# Fitting a minibinder to a polyketide cyclase

How does a small helical protein hold on to a surface that is both greasy and charged? This site on a polyketide cyclase from Micrococcales mixes aromatic rings and methionines with acidic side chains and exposed backbone. A binder has to cover the nonpolar parts without stranding polar groups away from water.

The target sequence: MSTFNALVITAEPGVPFVDMVREVDAPVADVFRAHTDPALVAQWVGPRELTMKIDSWDPKIGGTWAFTHTDPEGNVYGFRGVFHDVVPNQGIVRTFEFDGFPGHTSLERVELEDLGGRTRIRSHSVFQSQEDRDGMVASGMERGVREGYERMDELLGLRAS

The starting binder, 63 residues long: SLYDKVVEQMKEFIEKAKKRGDEKLYKKLKEMLEEFKELGLTDEEDIRRYFFIFQMYNLYGER

Co-folded model of the target and the binder:
């Protein structure tokens, strides 16, 4: 029985940020492409039962991104942001916003560390308030992120789907 | 009111979870609705934040 690499989430009380670490058994170039190619992004982001539709995905400084997740009932949930930095094989900085709670953006930095044919993904997300941070954690974000990375492993040929 | 609209929408999500047989999700969403009523929130941003959490849990929460 194969096991997925652990997702480690750190949400210290009293600070408005969340840190995550996840190793992927693929080279940084593959992991970076999984984050920047919208055809790949649409195949791994979020829980397995949701349908993702990308409305825009322009991974360059000032480029926008937007997508929807549709649940099995047909309810549509929109998300959007702006890329503020995209460094090939190294990382991405972007904003994040849920359309149903406008104005409560967060800022995420994703760093890819080359481990010699494997990648360590580190993310640091900063929220506008402790309340927004705590709300995101309480929303069940861990499952969405965990299943997403599991789907990324499968997409990259690291696990059977 | 915003409060009343949010409660009404929460009830719709809860009923859909019940009809699907998503028992774990159904129970959690019911708990969230009861907590919402107990909190007595009056500030619109607080109400919207709670409903954001509820919607995201319906979408991403544990099954």
């Amino acid at each position: 029985m194969s096991t997925f690499n652990a997702l480690v989430i750190t949400a210290e009380p009293g600070v408005p940020f969340v840190d995550m670490v996840r190793e992927v058994d693929a080279p940084v170039a593959d992991v970076f492409r999984a984050h920047t190619d919208p055809a790949l992004v649409a195949q791994w982001v979020g829980p397995r039962e949701l349908t993702m539709k990308i409305d825009s995905w322009d991974p360059k400084i000032g480029g926008t991104w937007a997508f929807t997740h549709t649940d099995p009932e047909g309810n549509v949930y929109g998300f959007r942001g702006v890329f503020h930095d995209v460094v090939p094989n190294q990382g991405i900085v972007r904003t994040f916003e849920f359309d149903g709670f406008p104005g409560h953006t967060s800022l995420e930095r994703v760093e890819l560390e080359d481990l010699g044919g494997r990648t360590r993904i580190r993310s640091h997300s900063v929220f506008q308030s402790q309340e927004d941070r705590d709300g995101m954690v309480a929303s069940g974000m861990e499952r969405g992120v965990r299943e997403g990375y599991e789907r990324m492993d499968e997409l990259l040929g690291l696990r059977a789907s | 009111s915003l409060y009343d609209k949010v409660v009404e929408q929460m009830k719709e999500f809860i009923e859909k979870a019940k009809k699907r047989g998503d028992e774990k999700l159904y129970k959690k969403l019911k708990e969230m609705l009861e907590e919402f009523k107990e909190l007595g929130l009056t500030d619109e941003e607080d109400i919207r934040r709670y409903f954001f959490i509820f919607q995201m849990y319906n979408l991403y929460g544990e099954r």

Nothing here is measured in a laboratory: structures and outcomes alike are computed predictions. Each trial makes one or two substitutions in the best binder so far, called the template, and is compared with it.

## The third helix and the tail

We begin with threonine in place of Tyr57 and isoleucine in place of Leu59. Tyr57 rests on the target's Ser139, with a hydrogen bond between their backbones, while Leu59 lies against the target's Leu50 and Tyr77. Should this variant bind worse than the template?

Yes, it is predicted to bind worse, and the template stays. No reliable arrangement of the complex emerges. Both new residues branch close to the backbone, which helices tend to dislike, but this trial cannot separate their effects.

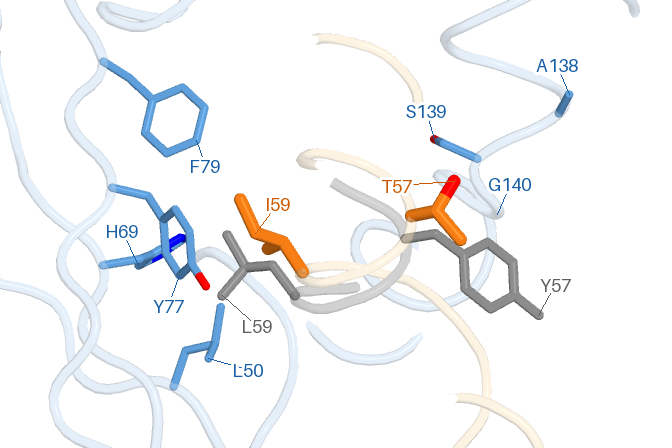
Thr57 and Ile59 in the binder near the target's Leu50, Tyr77 and Ser139, with old side chains gray, new ones orange and target residues blue. Here and below, any dashes link polar atoms that lie close in one sampled model; only those that persist from model to model count as bonds in the text.

Next come threonine in place of Arg49 and leucine in place of Glu62. Arg49 touches the target's Phe101 and Glu131 and forms a salt bridge with Asp132; Glu62 pairs with the target's Arg146. How is predicted binding affected?

Negatively, so neither is kept. Again the binder's placement is uncertain. Neither new side chain can form a salt bridge, a plausible cost, though either substitution could be responsible.

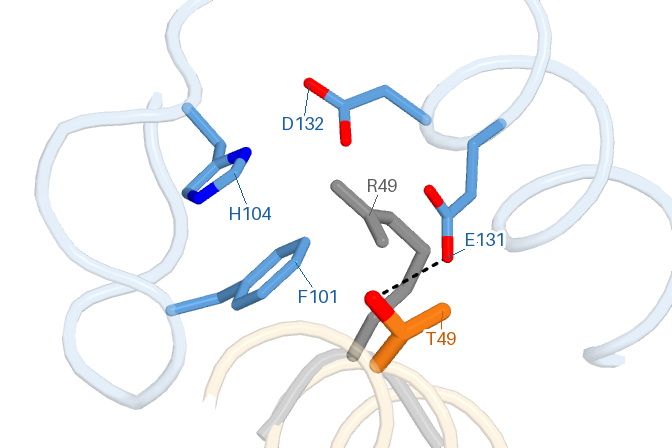
Threonine in place of the binder's Arg49, with the target's Phe101, Glu131 and Asp132.

The binder's Glu45 hydrogen-bonds to the target's His104. Is aspartate in place of Glu45 a gain-of-affinity substitution?

No, predicted affinity is about the same, and the template keeps glutamate. Aspartate makes the same hydrogen bond, so the shorter acid apparently reaches far enough.

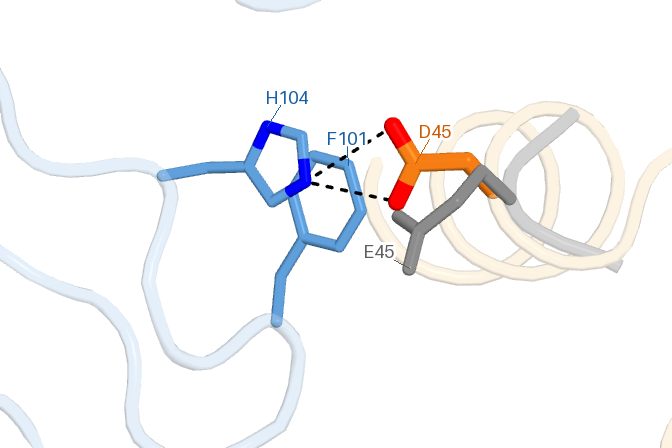
Aspartate in place of the binder's Glu45, beside the target's Phe101 and His104.

## The edges of the site

In the first helix, the binder's Phe13 only grazes the target's Asn75 and Tyr77. Does tyrosine in place of Phe13 improve binding, or is it a liability?

It improves predicted binding, and this variant becomes the template. Tyr13 settles against the target's Asn75, and the binder's Lys16 comes into contact with the target's Glu73. The added hydroxyl probably extends the ring's reach and suits this polar edge, although it shows no hydrogen bond of its own to the target.

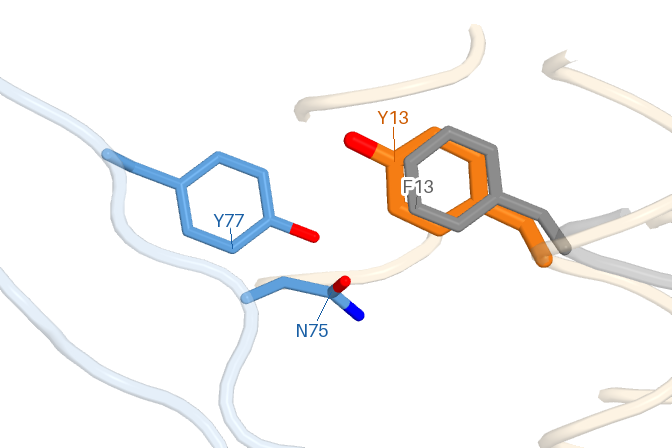
Tyrosine in place of the binder's Phe13, beside the target's Asn75 and Tyr77.

The binder's Arg49 still lies along the target's Phe101 and Glu131 and pairs with Asp132. True or false: tyrosine in place of Arg49 would cost some binding.

True, binding is predicted to weaken, so arginine stays. Tyrosine keeps the packing and even hydrogen-bonds to the backbone of the target's Glu131 and Gly135. However, the salt bridge disappears, and the binder's Asp46 ends up near the like-charged Glu131. This acidic patch seems to value a positive charge above extra contacts.

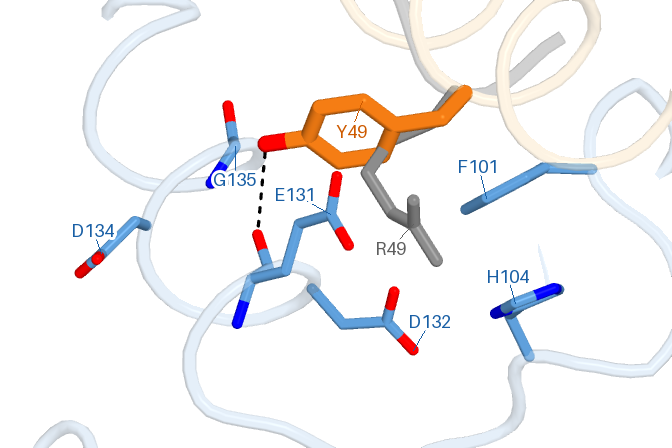
Tyrosine in place of the binder's Arg49, with the target's Phe101, Glu131, Asp132 and Gly135.

Now take glutamate in place of Lys18 and histidine in place of Arg20. Lys18 has no lasting contact with the target, whereas Arg20 leans on the target's Glu73 and forms a salt bridge with it. Should we expect weaker binding?

No, predicted binding is far better, and both enter the template. His20 fits against the target's Pro72 and Glu73 and hydrogen-bonds to the Pro72 backbone. The binder's Arg63 gains a salt bridge to the target's Asp71, and its Tyr60 reaches the target's Met141 while losing a hydrogen bond to His69. A compact ring may fit this loop better than a flexible arginine. Glu18 stays out of contact, but the credit belongs to the pair.

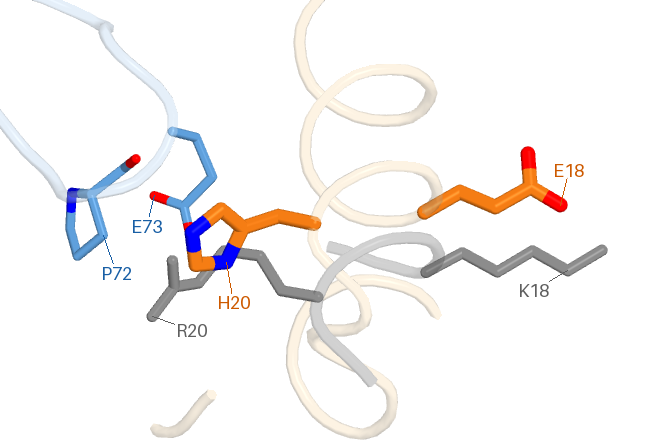
Histidine in place of Arg20 and glutamate in place of Lys18 in the binder, with the target's Pro72 and Glu73.

In the second helix, the binder's Leu25 just brushes the target's Glu73. What does arginine in place of Leu25 do to predicted binding?

It lowers it, and leucine is retained. Arg25 also only brushes Glu73, forming no salt bridge. The contacts do not explain the loss; perhaps leucine helps hold the binder's own helices together.

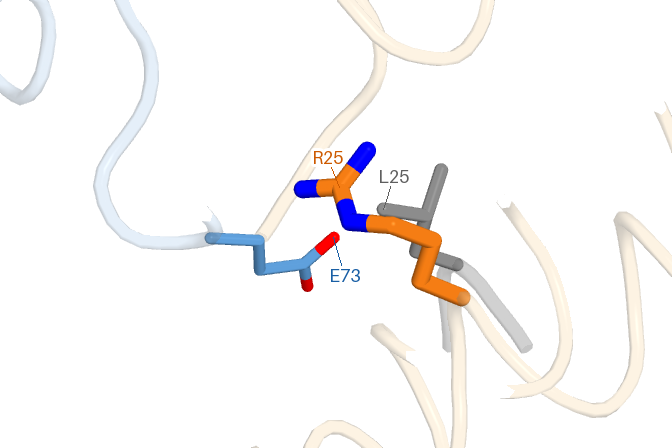
Arginine in place of the binder's Leu25, near the target's Glu73.

## Around the target's Tyr77, Phe98 and His104

Consider methionine in place of Tyr13 with proline in place of Asn58. Tyr13 now rests on the target's Asn75 and Tyr77, and Asn58 hydrogen-bonds to that same Tyr77. Does this pair bring a gain in affinity?

No, predicted affinity falls sharply, and the pair is dropped. Both new residues make only glancing contact, and the hydrogen bond is gone. Proline may also distort the third helix, since it lacks a backbone NH. How the loss divides between them is unknown.

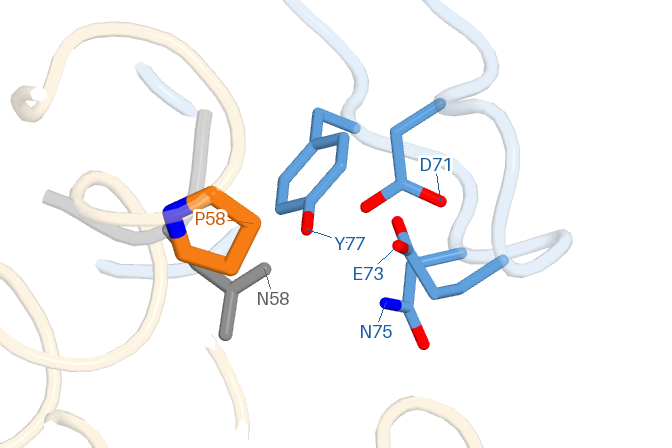
Proline in place of the binder's Asn58, with the target's Asp71, Asn75 and Tyr77.

The binder's Glu45 touches and hydrogen-bonds to the target's His104, while its Gln55 lies on the target's Phe98. Are tyrosine in place of Glu45 and tryptophan in place of Gln55 an improvement or a liability?

Together they are a large predicted liability, and the template is unchanged. The binder finds no dependable position on the target. Crowding by either bulky ring, or loss of the acid facing His104, could be the cause.

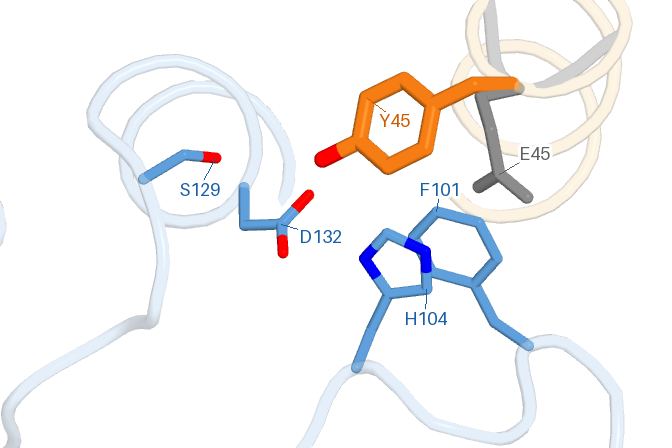
Tyrosine in place of the binder's Glu45, laid onto the earlier design's pose near the target's Phe101 and His104.

Suppose we put phenylalanine in place of Tyr13 and arginine in place of His20. Tyr13 contacts the target's Asn75 and Tyr77, and His20 holds its Pro72 and Glu73. True or false: this costs the binder some of its binding.

True, predicted binding is far weaker, so Tyr13 and His20 stay. Arg20 recovers its salt bridge to Glu73 but does not hold Pro72, Phe13 makes only slight contact, and the binder's Lys16 loses a hydrogen bond to Asn75. Glu18 is still present, which suggests that it cannot sustain the earlier gains alone.

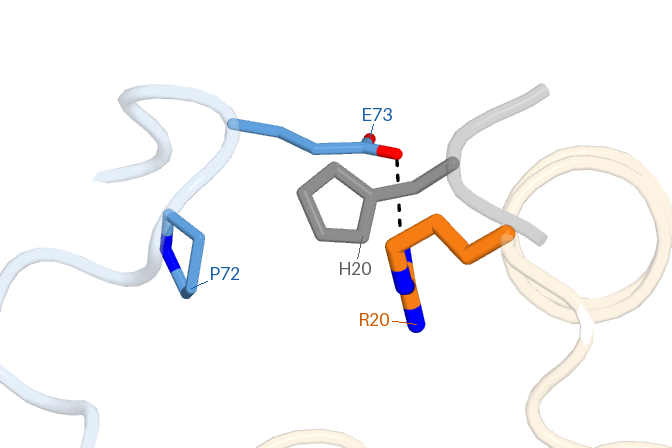
Arginine in place of the binder's His20, beside the target's Pro72 and Glu73.

## The middle and end of the third helix

The binder's Tyr57 still rests on the target's Ser139, though their backbone hydrogen bond is absent in this template. Should threonine in place of Tyr57, by itself, bind worse?

No, it is expected to bind better, and it becomes the template. Thr57 scarcely meets Ser139, but the binder's Met56 and Tyr60 gain contact with the target's Met136, and its Leu59 with the target's Pro47. Removing the ring may let these neighbors settle in. That casts suspicion on Ile59 in the first trial, although the template was different then.

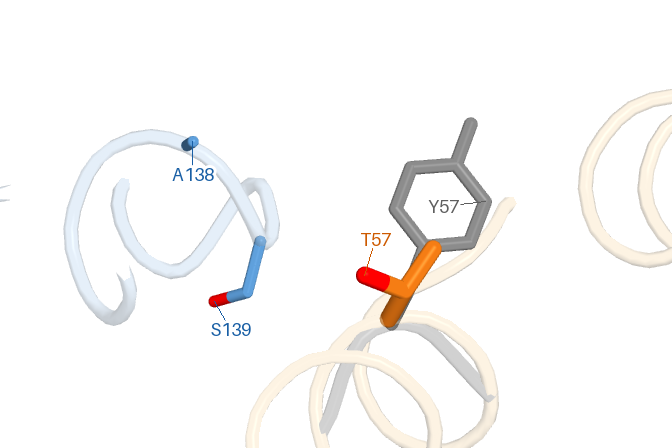
Threonine in place of the binder's Tyr57, beside the target's Ala138 and Ser139.

The binder's Phe51 makes no persistent contact with the target. How is binding affected by leucine in place of Phe51?

Hardly at all, by prediction, and phenylalanine stays. Leucine is also out of contact, and either nonpolar side chain presumably serves the fold.

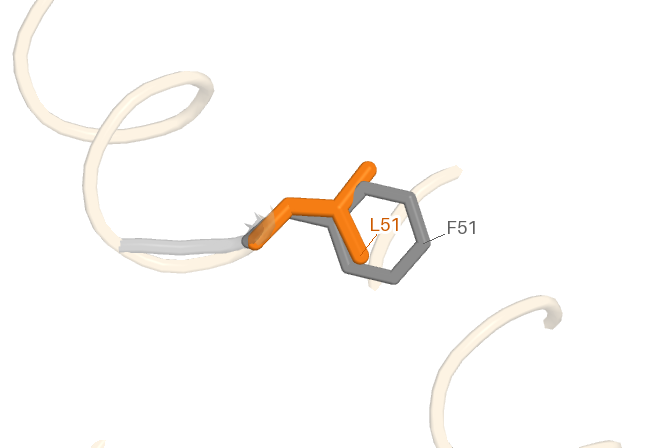
Leucine in place of the binder's Phe51, with no target residue close enough to be drawn.

Now try tryptophan in place of Phe52 and glutamate in place of Tyr60. Phe52 sits among the target's Phe98, Phe101 and Met136. Tyr60 touches the target's Pro47, Met136, Gly140, Met141 and Gly144, and its backbone hydrogen-bonds to Arg143. Does affinity rise?

No, predicted affinity drops steeply, and both are discarded. No convincing complex is predicted. Tryptophan may be too large, and glutamate would bring a charge into largely nonpolar surroundings; either could suffice.

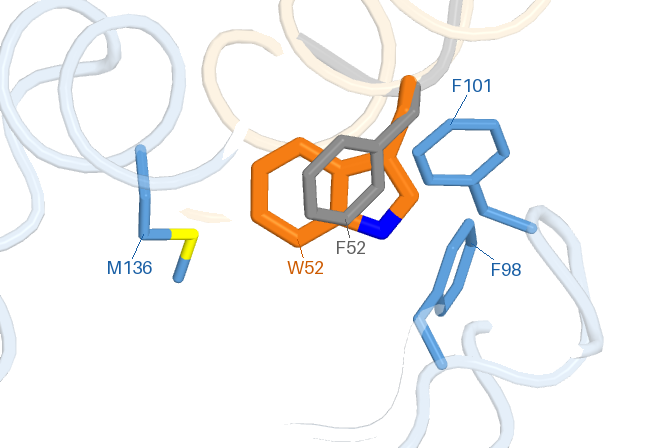
Tryptophan in place of the binder's Phe52, laid onto the earlier design's pose among the target's Phe98, Phe101 and Met136.

## The first helix and its loop

The binder's Tyr13 lies against the target's Asn75 and Tyr77. Does leucine in place of Tyr13 help or hurt?

It hurts predicted binding, so tyrosine remains. Leu13 only skims those residues, and the binder's Leu59 loses touch with the target's Pro47. Phenylalanine and methionine make similarly faint contact here, suggesting that this position needs tyrosine's reach and polar tip.

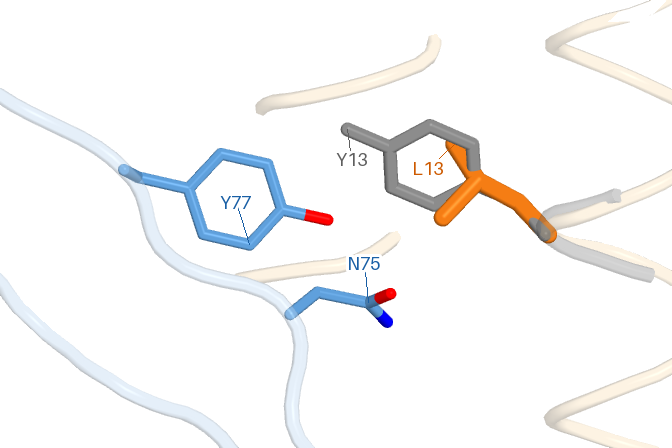
Leucine in place of the binder's Tyr13, beside the target's Asn75 and Tyr77.

Take proline in place of Asp22 with leucine in place of Phe51. Asp22 touches the target's Glu73 despite their like charges, and Phe51 is out of contact. True or false: the pair costs some binding.

True, binding is predicted to suffer, and neither is kept. Pro22 has little contact with Glu73, Leu51 remains clear of the target, and the binder's His20 lets go of the target's Pro72 and Glu73.

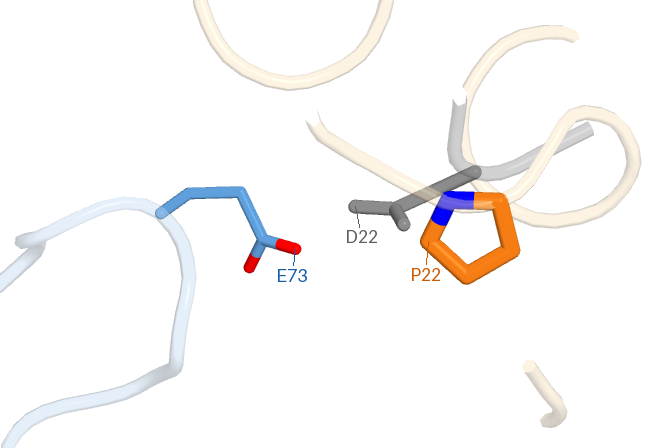
Proline in place of the binder's Asp22, near the target's Glu73.

What about proline in place of Asp22 alone, at that same contact with the target's Glu73? Should it bind worse than the template?

Yes, predicted binding is again worse, and aspartate stays. The same His20 contacts vanish, so proline is enough to account for the previous result. Its rigid backbone probably reshapes the binder's loop, outweighing any relief of charge repulsion.

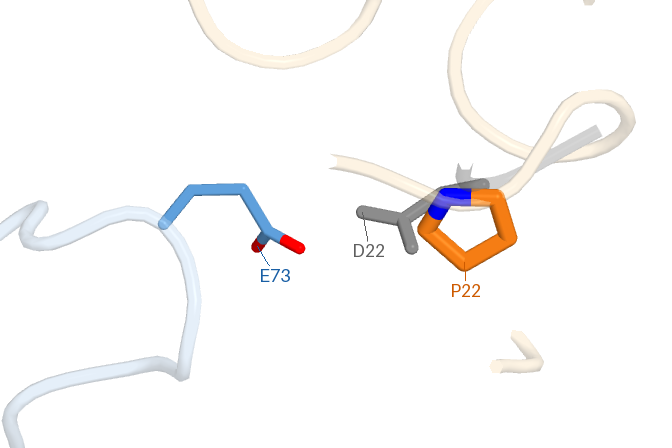
Proline alone in place of the binder's Asp22, with the target's Glu73.

## The interface as a whole

The best design carries Tyr13, Glu18, His20 and Thr57. It is predicted to bind far better than the starting binder, with a confidently modelled interface.

Its sequence: SLYDKVVEQMKEYIEKAEKHGDEKLYKKLKEMLEEFKELGLTDEEDIRRYFFIFQMTNLYGER

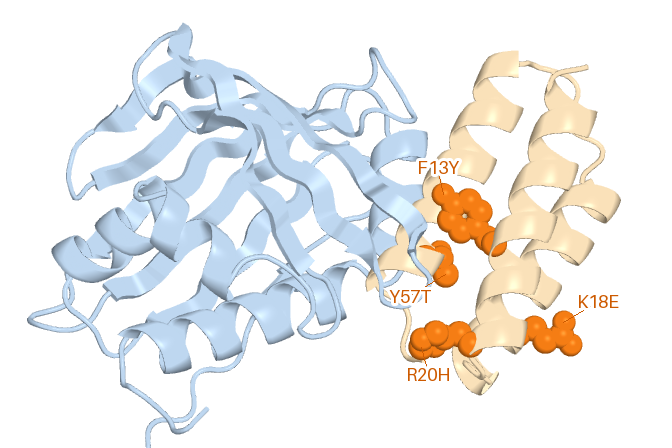
The final complex, with the target pale blue, the binder pale orange and side chains that differ from the start as orange spheres.

So what does this target want? The predictions favor a nonpolar face on the binder's third helix, with Phe52, Met56, Leu59 and Tyr60 covering the target's aromatic rings, methionines and Pro47. A small residue at binder position 57 appears to give them room.

Around that face, they favor arginine at binder position 49 for the target's Asp132, and either acid at 45 for its His104. The binder's Asn58 hydrogen-bonds to the target's Asp71 and Tyr77, while its Arg63 pairs with nearby acids. In the first helix, tyrosine at 13 suits the target's Asn75 and Tyr77, and histidine at 20, gained together with Glu18, fits the Pro72 loop.

The predictions argue against proline at binder position 22, arginine at 25, tyrosine at 49, and leucine or phenylalanine at 13. On the weaker evidence of paired substitutions, they also discourage isoleucine at 59, proline at 58, larger rings at 45, 52 and 55, and an acid at 60.